Biochemist: What is the target, and where does the binder sit on it?

Structural biologist: It is a transcriptional regulator from Moraxellaceae, possibly just one domain. The binder, an antibody Fv, covers a proline-containing loop and the helical stretch near the C-terminus. Every structure and every effect on binding we discuss is a computed prediction, not a measurement.

Biochemist: Here are the sequences, with each chain numbered sequentially rather than by an antibody scheme.

Target: MQPIRVTYNQACELLSIKRDALRQLVQKDPAFPKPYKQGSTRQAPVYFDYADLVAWHNNQKATNSEMEA

Starting Fv: VH: QVQLQQPGAELVKPGASVRLSCKASGYDFTNSFMYWVRQRPGQGLQSIGGIFPYSGRTNFNERFKTKATLTVDKSSSIAYLQLNSLTSEDSAVYYCTRLFILRSGWLFPYWGQGTLVTVSA VL: DIQMTQTTSSLSASLGDRVTISCRASQDISNLLNWYQQKPDGTVKLLIYYAKNLRSGVSSRFSGSGSGTDYSLTIKNLEQEDIATYFCQQGKSDHGTFGGGTKLEIK

In silico complex, binder last:
Amino acid sequence: MQPIRVTYNQACELLSIKRDALRQLVQKDPAFPKPYKQGSTRQAPVYFDYADLVAWHNNQKATNSEMEA
Amino acid sequence: QVQLQQPGAELVKPGASVRLSCKASGYDFTNSFMYWVRQRPGQGLQSIGGIFPYSGRTNFNERFKTKATLTVDKSSSIAYLQLNSLTSEDSAVYYCTRLFILRSGWLFPYWGQGTLVTVSA
Amino acid sequence: DIQMTQTTSSLSASLGDRVTISCRASQDISNLLNWYQQKPDGTVKLLIYYAKNLRSGVSSRFSGSGSGTDYSLTIKNLEQEDIATYFCQQGKSDHGTFGGGTKLEIK
């Protein structure tokens, strides 16, 4: 069963990257999914849509393949 | 083969709007970021902004945020650049190009042939 | 914004020559520097990416060098088909900034 949404730490695990690398992706890669908060406070949980992370990964796979070809 | 097909030219009147098309083929349009770049006569290349067709999310160069609108038609694999309130300063060649972000760097490995927009009374 | 400067706006050379086109960034771009060829008909091609990597299908007469803020494109054994304008582009920050271009003409 695939998740619908994931936390910031779960996204790091799924992508096999550390939190600083994920932060850089969010800030600097316009194709990378934007996280969203569940609530209006500063401490509200932050999530990514799981399907969006998969779509971004597929873009990266295609990008690498096309440049190596 | 990756192809980005653009009409060759558009002649428009000042004050009007124009919608430029870029028909993509030969790759997964939905999961590839599309960018737009303009070149005014005798000048270099200037990034306008781009759109990720999967989400419809845009990334604009601030100076074009009110001048331009970016959309896609995923079923037809067409990206659109709409330019509003045209003046003679908008006369330029407008390219669509694919943005690749590889190892944190931006590069543009595929380009359309460009559309020459001429704004003339 | 990172500004990209190509101080030579046009360059004239003979067939068979070796030419070098320079590009300077206003700050360190960590080798995220790309080179493009724009033919007279407006066709644009990526030649070299990330300072030194030759794009598949591009002639080995083209090579890139440099680091930090200073980068160069070298073309060996100039051919008629090399008549074009050459642009550098930084890939480090938003929107990728292009240099003003260097127009190459062959006598």

The starting Fv is our first parent. In CDR-H2, heavy-chain Asn59 rests on target Pro30, and in CDR-H3, Leu102 lies against target Thr63, Asn64 and Met67. How does heavy-chain N59Q+L102S look for binding?

Structural biologist: Poor; predicted binding deteriorates, so the parent stays. Gln59 still reaches Pro30, but Ser102 only grazes Thr63. Losing leucine's hydrophobic cover over the helix is the likely cost, though the mutations aren't separated.

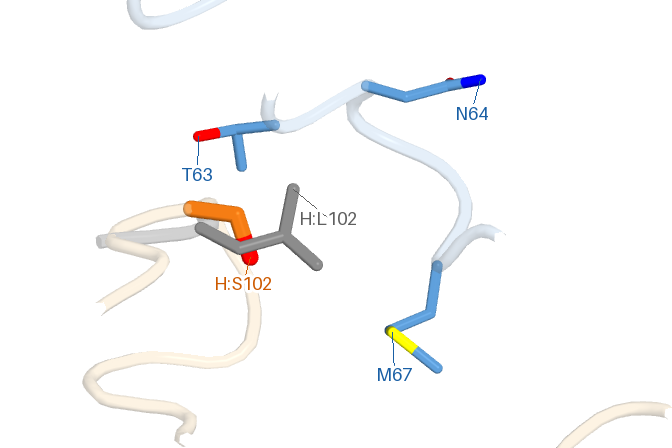
Heavy-chain L102S beside target Thr63, Asn64 and Met67, with the old side chain gray, the new one orange and target residues blue. These views use one predicted model apiece and draw its polar contacts as dashes; the discussion ignores those that don't recur across predictions.

Biochemist: In CDR-H2, heavy-chain Ser55 has no steady contact, while Arg57 hydrogen-bonds to the backbone of target Pro30 and Phe32 and leans on Lys34. Where does S55N+R57N stand relative to the parent?

Structural biologist: Ahead in predicted binding, and it becomes the parent. Asn55 hydrogen-bonds to target Asp52, taking over from heavy-chain Tyr54. Asn57 gives up arginine's bonds and hardly reaches Lys34, but the backbone of heavy-chain Thr58 now bonds to that lysine. The new bonds may help, as may removing a positive charge beside Lys34; neither mutation can take sole credit.

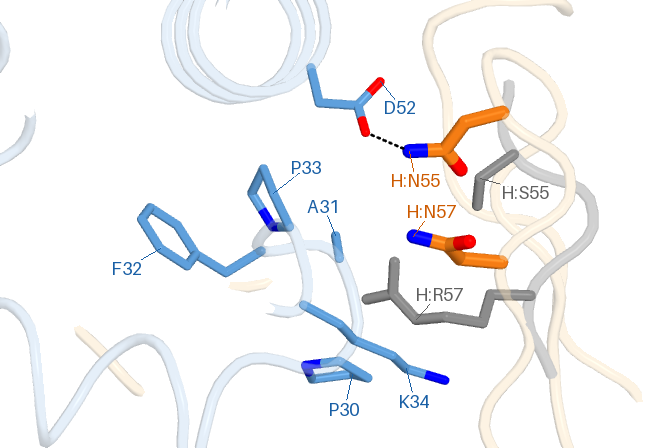
Heavy-chain S55N+R57N with the target loop from Pro30 to Lys34, and Asp52.

Biochemist: In CDR-H3, heavy-chain Phe100 packs against target Thr63, Glu66 and Met67, and Tyr110 hydrogen-bonds to Glu66. Will F100P+Y110P let the Fv engage more strongly?

Structural biologist: No, far less strongly by prediction, and we keep the parent. The complex can't be placed with confidence, so there are no new contacts to read. Proline removes both aromatic rings and restricts the backbone, and either effect could unsettle the loop.

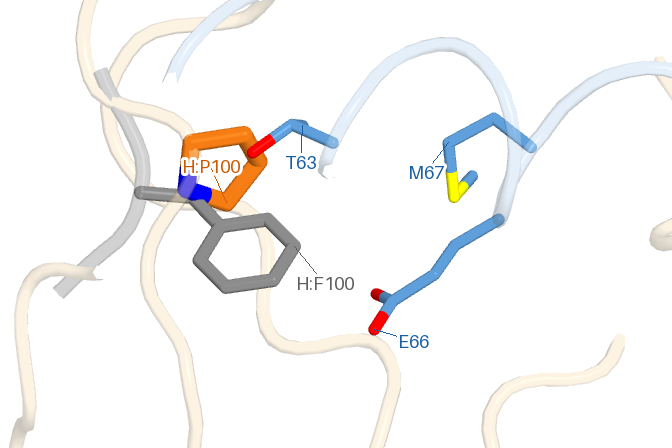
Heavy-chain F100P with target Thr63, Glu66 and Met67.

Biochemist: Light-chain Tyr49, a framework residue, touches target Met67. What happens to binding with Y49F?

Structural biologist: It is expected to stay put, and the parent stands. Phe49 meets Met67 too, which suggests that the ring makes this contact and the hydroxyl adds little.

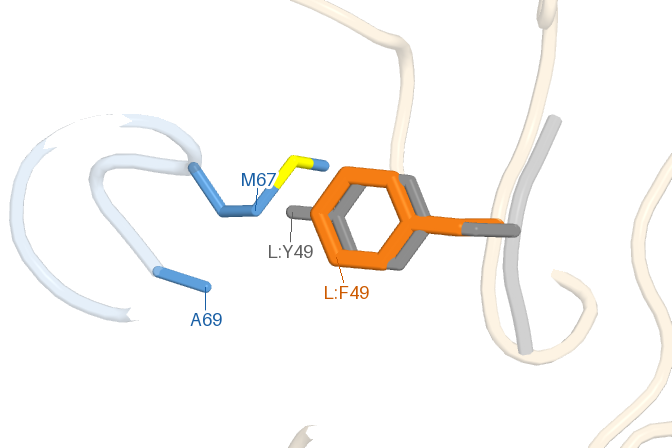
Light-chain Y49F near target Met67 and Ala69.

Biochemist: Heavy-chain Pro53, in CDR-H2, has no stable contact with the target. How does P53A look?

Structural biologist: Promising: modelled binding improves, and this is the new parent. Ala53 makes no steady contact either, but its neighbour Phe52 gains target Ala31 and Trp56. Heavy-chain Asn31 shifts from target Asn59 to Ala55, and heavy-chain Ile101 loses a backbone bond to target Gln60. I infer an indirect effect, with the less constrained loop seating Phe52 better on a nonpolar patch.

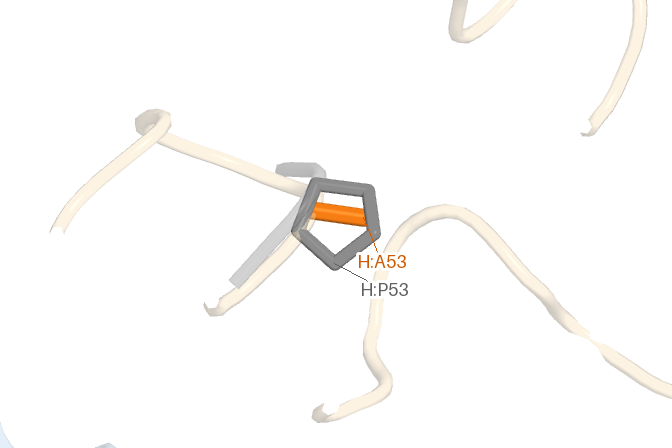
Heavy-chain P53A, with no target residue close enough to be drawn.

Biochemist: Heavy-chain Pro109, in CDR-H3, lies against target Met67. Where does P109F stand against the parent?

Structural biologist: Level in predicted binding, so it isn't kept. Phe109 also touches Met67, while heavy-chain Leu102 slips off target Asn64. Other side chains already surround the methionine, so extra bulk may have little to add.

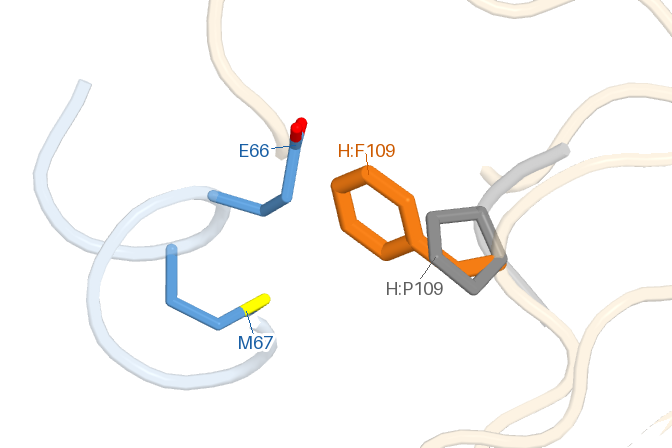
Heavy-chain P109F beside target Glu66 and Met67.

Biochemist: Light-chain Asp94, in CDR-L3, just brushes target Lys28. Will D94K strengthen engagement?

Structural biologist: No, the prediction is about the same, and the parent stays. Lys94 has no lasting contact. Since reversing the charge hardly matters, the aspartate probably wasn't pairing usefully with Lys28.

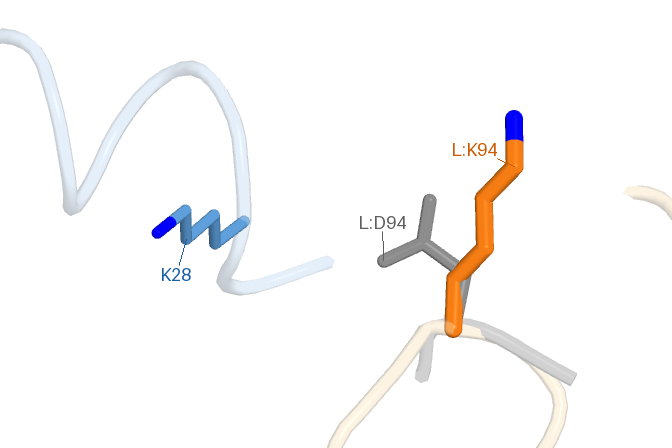
Light-chain D94K near target Lys28.

Biochemist: Back to heavy-chain Phe100, which spans target Thr63, Glu66 and Met67. What happens with F100T alone?

Structural biologist: Predicted binding falls sharply, and we discard it. Thr100 reaches only Thr63. Heavy-chain Tyr110 loses its bond to Glu66 and heavy-chain Phe52 leaves target Trp56, while a regained bond from heavy-chain Asn31 to target Asn59 doesn't compensate. A small polar side chain apparently can't replace a ring that bridges a turn of helix.

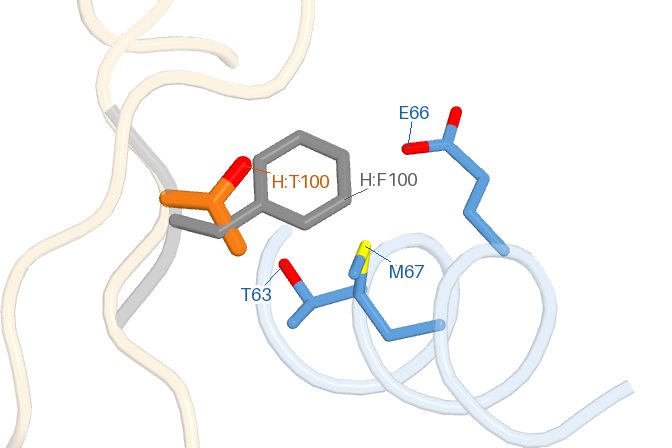
Heavy-chain F100T with target Thr63, Glu66 and Met67.

Biochemist: And heavy-chain Tyr110, with its hydrogen bond to target Glu66? How does Y110P look by itself?

Structural biologist: Unremarkable, with computed binding unchanged and the parent retained. Pro110 has no steady contact, but light-chain Arg55 forms a salt bridge with Glu66 and heavy-chain Arg98 bonds to target Asn59, which may compensate. This points to F100P as the main trouble in the double proline variant, although the parent has changed since then.

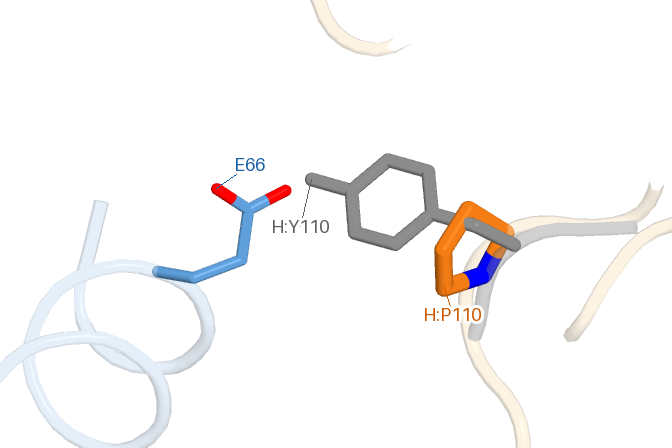
Heavy-chain Y110P near target Glu66.

Biochemist: Where does heavy-chain P109A stand, shrinking the proline that touches target Met67?

Structural biologist: Level with the parent in the prediction, so nothing changes. Ala109 loses the contact, and light-chain Arg55 comes against Met67. With a larger and a smaller residue both tolerated, this position seems to contribute little.

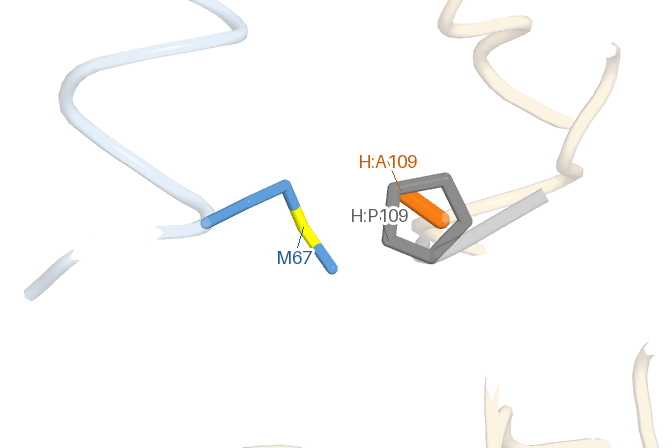
Heavy-chain P109A beside target Met67.

Biochemist: Will heavy-chain Y110L, replacing the tyrosine bonded to target Glu66, give stronger engagement?

Structural biologist: No, about as strong in the model, and it isn't adopted. Leu110 has no consistent contact; heavy-chain Pro109 leaves target Met67 and heavy-chain Leu102 picks up Thr63. No replacement bond to Glu66 appears this time, so the tyrosine's bond looks dispensable in itself.

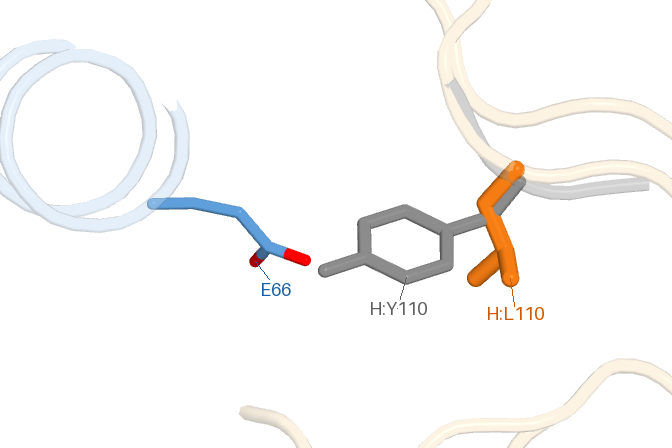
Heavy-chain Y110L near target Glu66.

Biochemist: Heavy-chain Leu102 now rests on target Asn64 and Met67, and light-chain Asp94 skims Lys28. What happens with heavy-chain L102I + light-chain D94Y?

Structural biologist: Binding likely stays put, as does the parent. Ile102 covers Thr63, Asn64 and Met67, and Tyr94 lies against Lys28, yet the added contact brings no predicted gain. Set beside the serine variant, this suggests that a sizeable hydrophobic residue suits heavy-chain 102, though both came with another mutation.

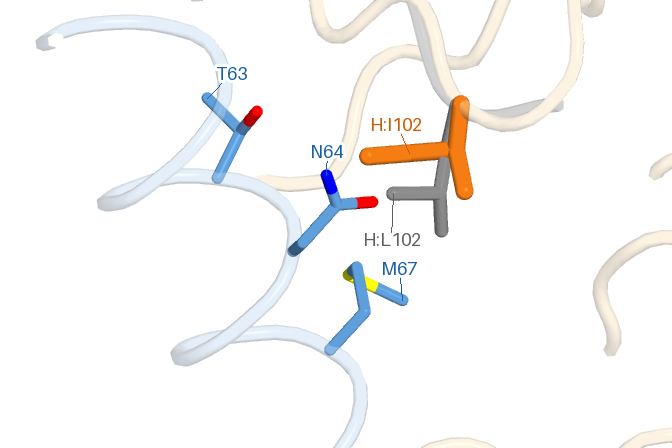
Heavy-chain L102I with target Thr63, Asn64 and Met67.

Biochemist: Heavy-chain Asn57 scarcely touches target Lys34, heavy-chain Ile101 sits on Asp29 and Pro30, and light-chain Ser56, in CDR-L2, grazes Ala69. How does heavy-chain N57Q+I101V + light-chain S56Q look?

Structural biologist: Promising: predicted binding improves, and all three pass into the new parent. Gln57 hydrogen-bonds to the backbone of target Pro30, Phe32 and Lys34 and packs against Lys34. Its longer amide seems to recover arginine's reach without the charge. Val101 keeps Asp29 and makes a backbone bond to target Gln60, while heavy-chain Leu99 takes up the Pro30 contact. Light-chain Gln56 still only grazes Ala69. Gln57 is a plausible contributor, but no variant isolates it.

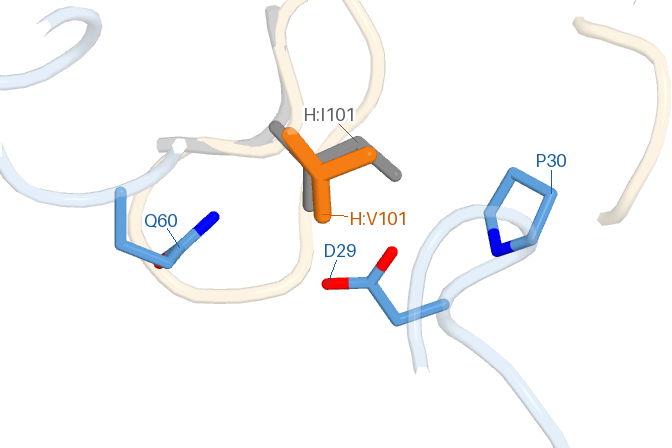
Heavy-chain I101V with target Asp29, Pro30 and Gln60.

Biochemist: So heavy-chain Leu99 touches target Pro30, Phe100 spans Thr63, Glu66 and Met67, and light-chain Asp94 brushes Gln27 and Lys28. Where does heavy-chain L99G+F100L + light-chain D94A stand?

Structural biologist: Far behind in predicted binding, so the parent remains. Gly99 loses Pro30, and Leu100 keeps Thr63 and Met67 but misses Glu66. Ala94 reaches Pro30, whereas heavy-chain Phe33 leaves it and heavy-chain Phe52 leaves target Ala31. Losing the ring and adding a flexible glycine could both disturb CDR-H3. I suspect those over D94A, since other changes there were tolerated, but can't divide the blame.

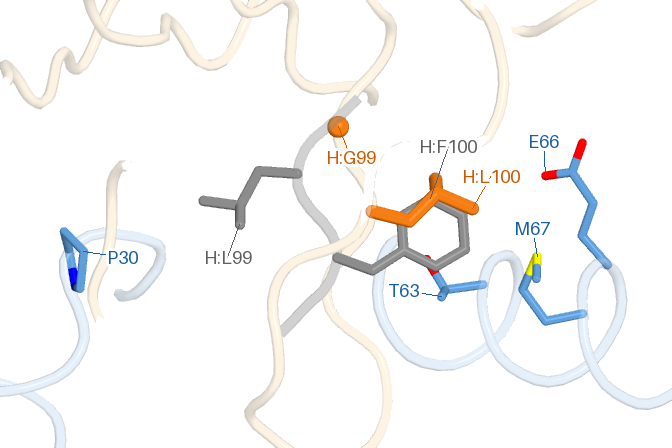
Heavy-chain L99G+F100L with target Pro30, Thr63, Glu66 and Met67.

Biochemist: Will heavy-chain F100Y, adding a hydroxyl to the ring on target Thr63, Glu66 and Met67, let the Fv engage more strongly?

Structural biologist: No, about as strongly by prediction, and we keep the parent. Tyr100 preserves that packing and hydrogen-bonds to Glu66, which also gains a salt bridge from light-chain Arg55. However, heavy-chain Leu107 and Pro109 come away from Met67. The gains and losses may cancel, and the ring appears to be what matters.

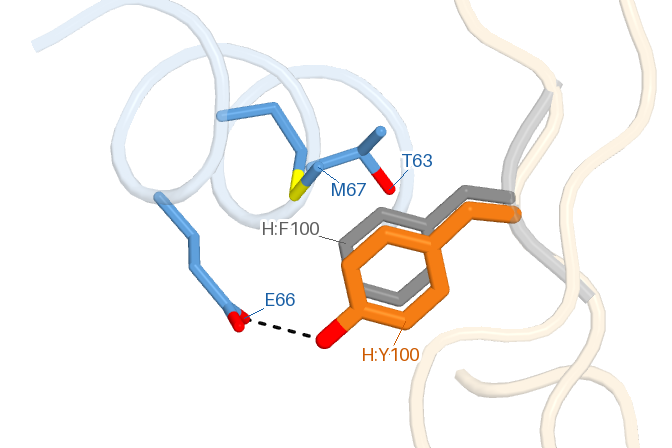
Heavy-chain F100Y with target Thr63, Glu66 and Met67.

Biochemist: Which design comes out best overall?

Structural biologist: The one carrying heavy-chain P53A+S55N+R57Q+I101V and light-chain S56Q. It is predicted to bind far better than the starting Fv, with a confidently modelled interface.

Final Fv: VH: QVQLQQPGAELVKPGASVRLSCKASGYDFTNSFMYWVRQRPGQGLQSIGGIFAYNGQTNFNERFKTKATLTVDKSSSIAYLQLNSLTSEDSAVYYCTRLFVLRSGWLFPYWGQGTLVTVSA VL: DIQMTQTTSSLSASLGDRVTISCRASQDISNLLNWYQQKPDGTVKLLIYYAKNLRQGVSSRFSGSGSGTDYSLTIKNLEQEDIATYFCQQGKSDHGTFGGGTKLEIK

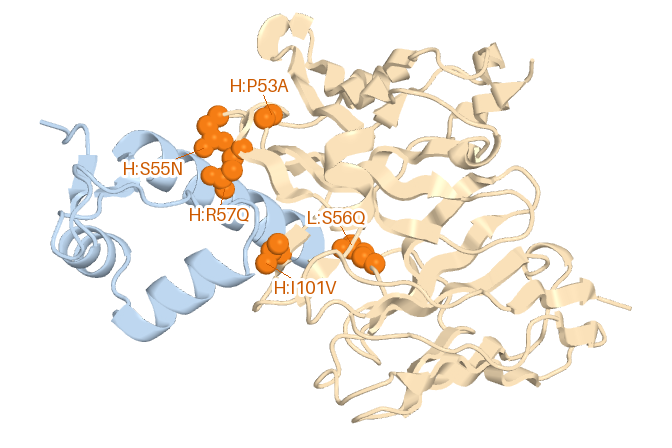
The whole final complex, with the target pale blue, the binder pale orange and side chains that differ from the start as orange spheres.

Biochemist: What does this target want from a binder, then?

Structural biologist: The predictions favor an aromatic ring at heavy-chain 100, either phenylalanine or tyrosine, across target Thr63, Glu66 and Met67, and probably leucine or isoleucine at heavy-chain 102. Target Pro30 and Ala31 take nonpolar cover from heavy-chain Phe33, Phe52, Leu99 and Trp106, and alanine at heavy-chain 53 seems to help Phe52 reach target Trp56. The favored CDR-H2 also has neutral amides, each introduced alongside other mutations: Asn55 facing target Asp52, and Gln57 reaching the backbone of the target loop.

Heavy-chain 109 and 110 and light-chain 94 tolerate varied side chains, light-chain 49 accepts either tyrosine or phenylalanine, and extra bonds to target Glu66 bring no net predicted gain. The predictions argue against removing the ring at heavy-chain 100 and, less certainly, against glycine at heavy-chain 99 or serine at 102.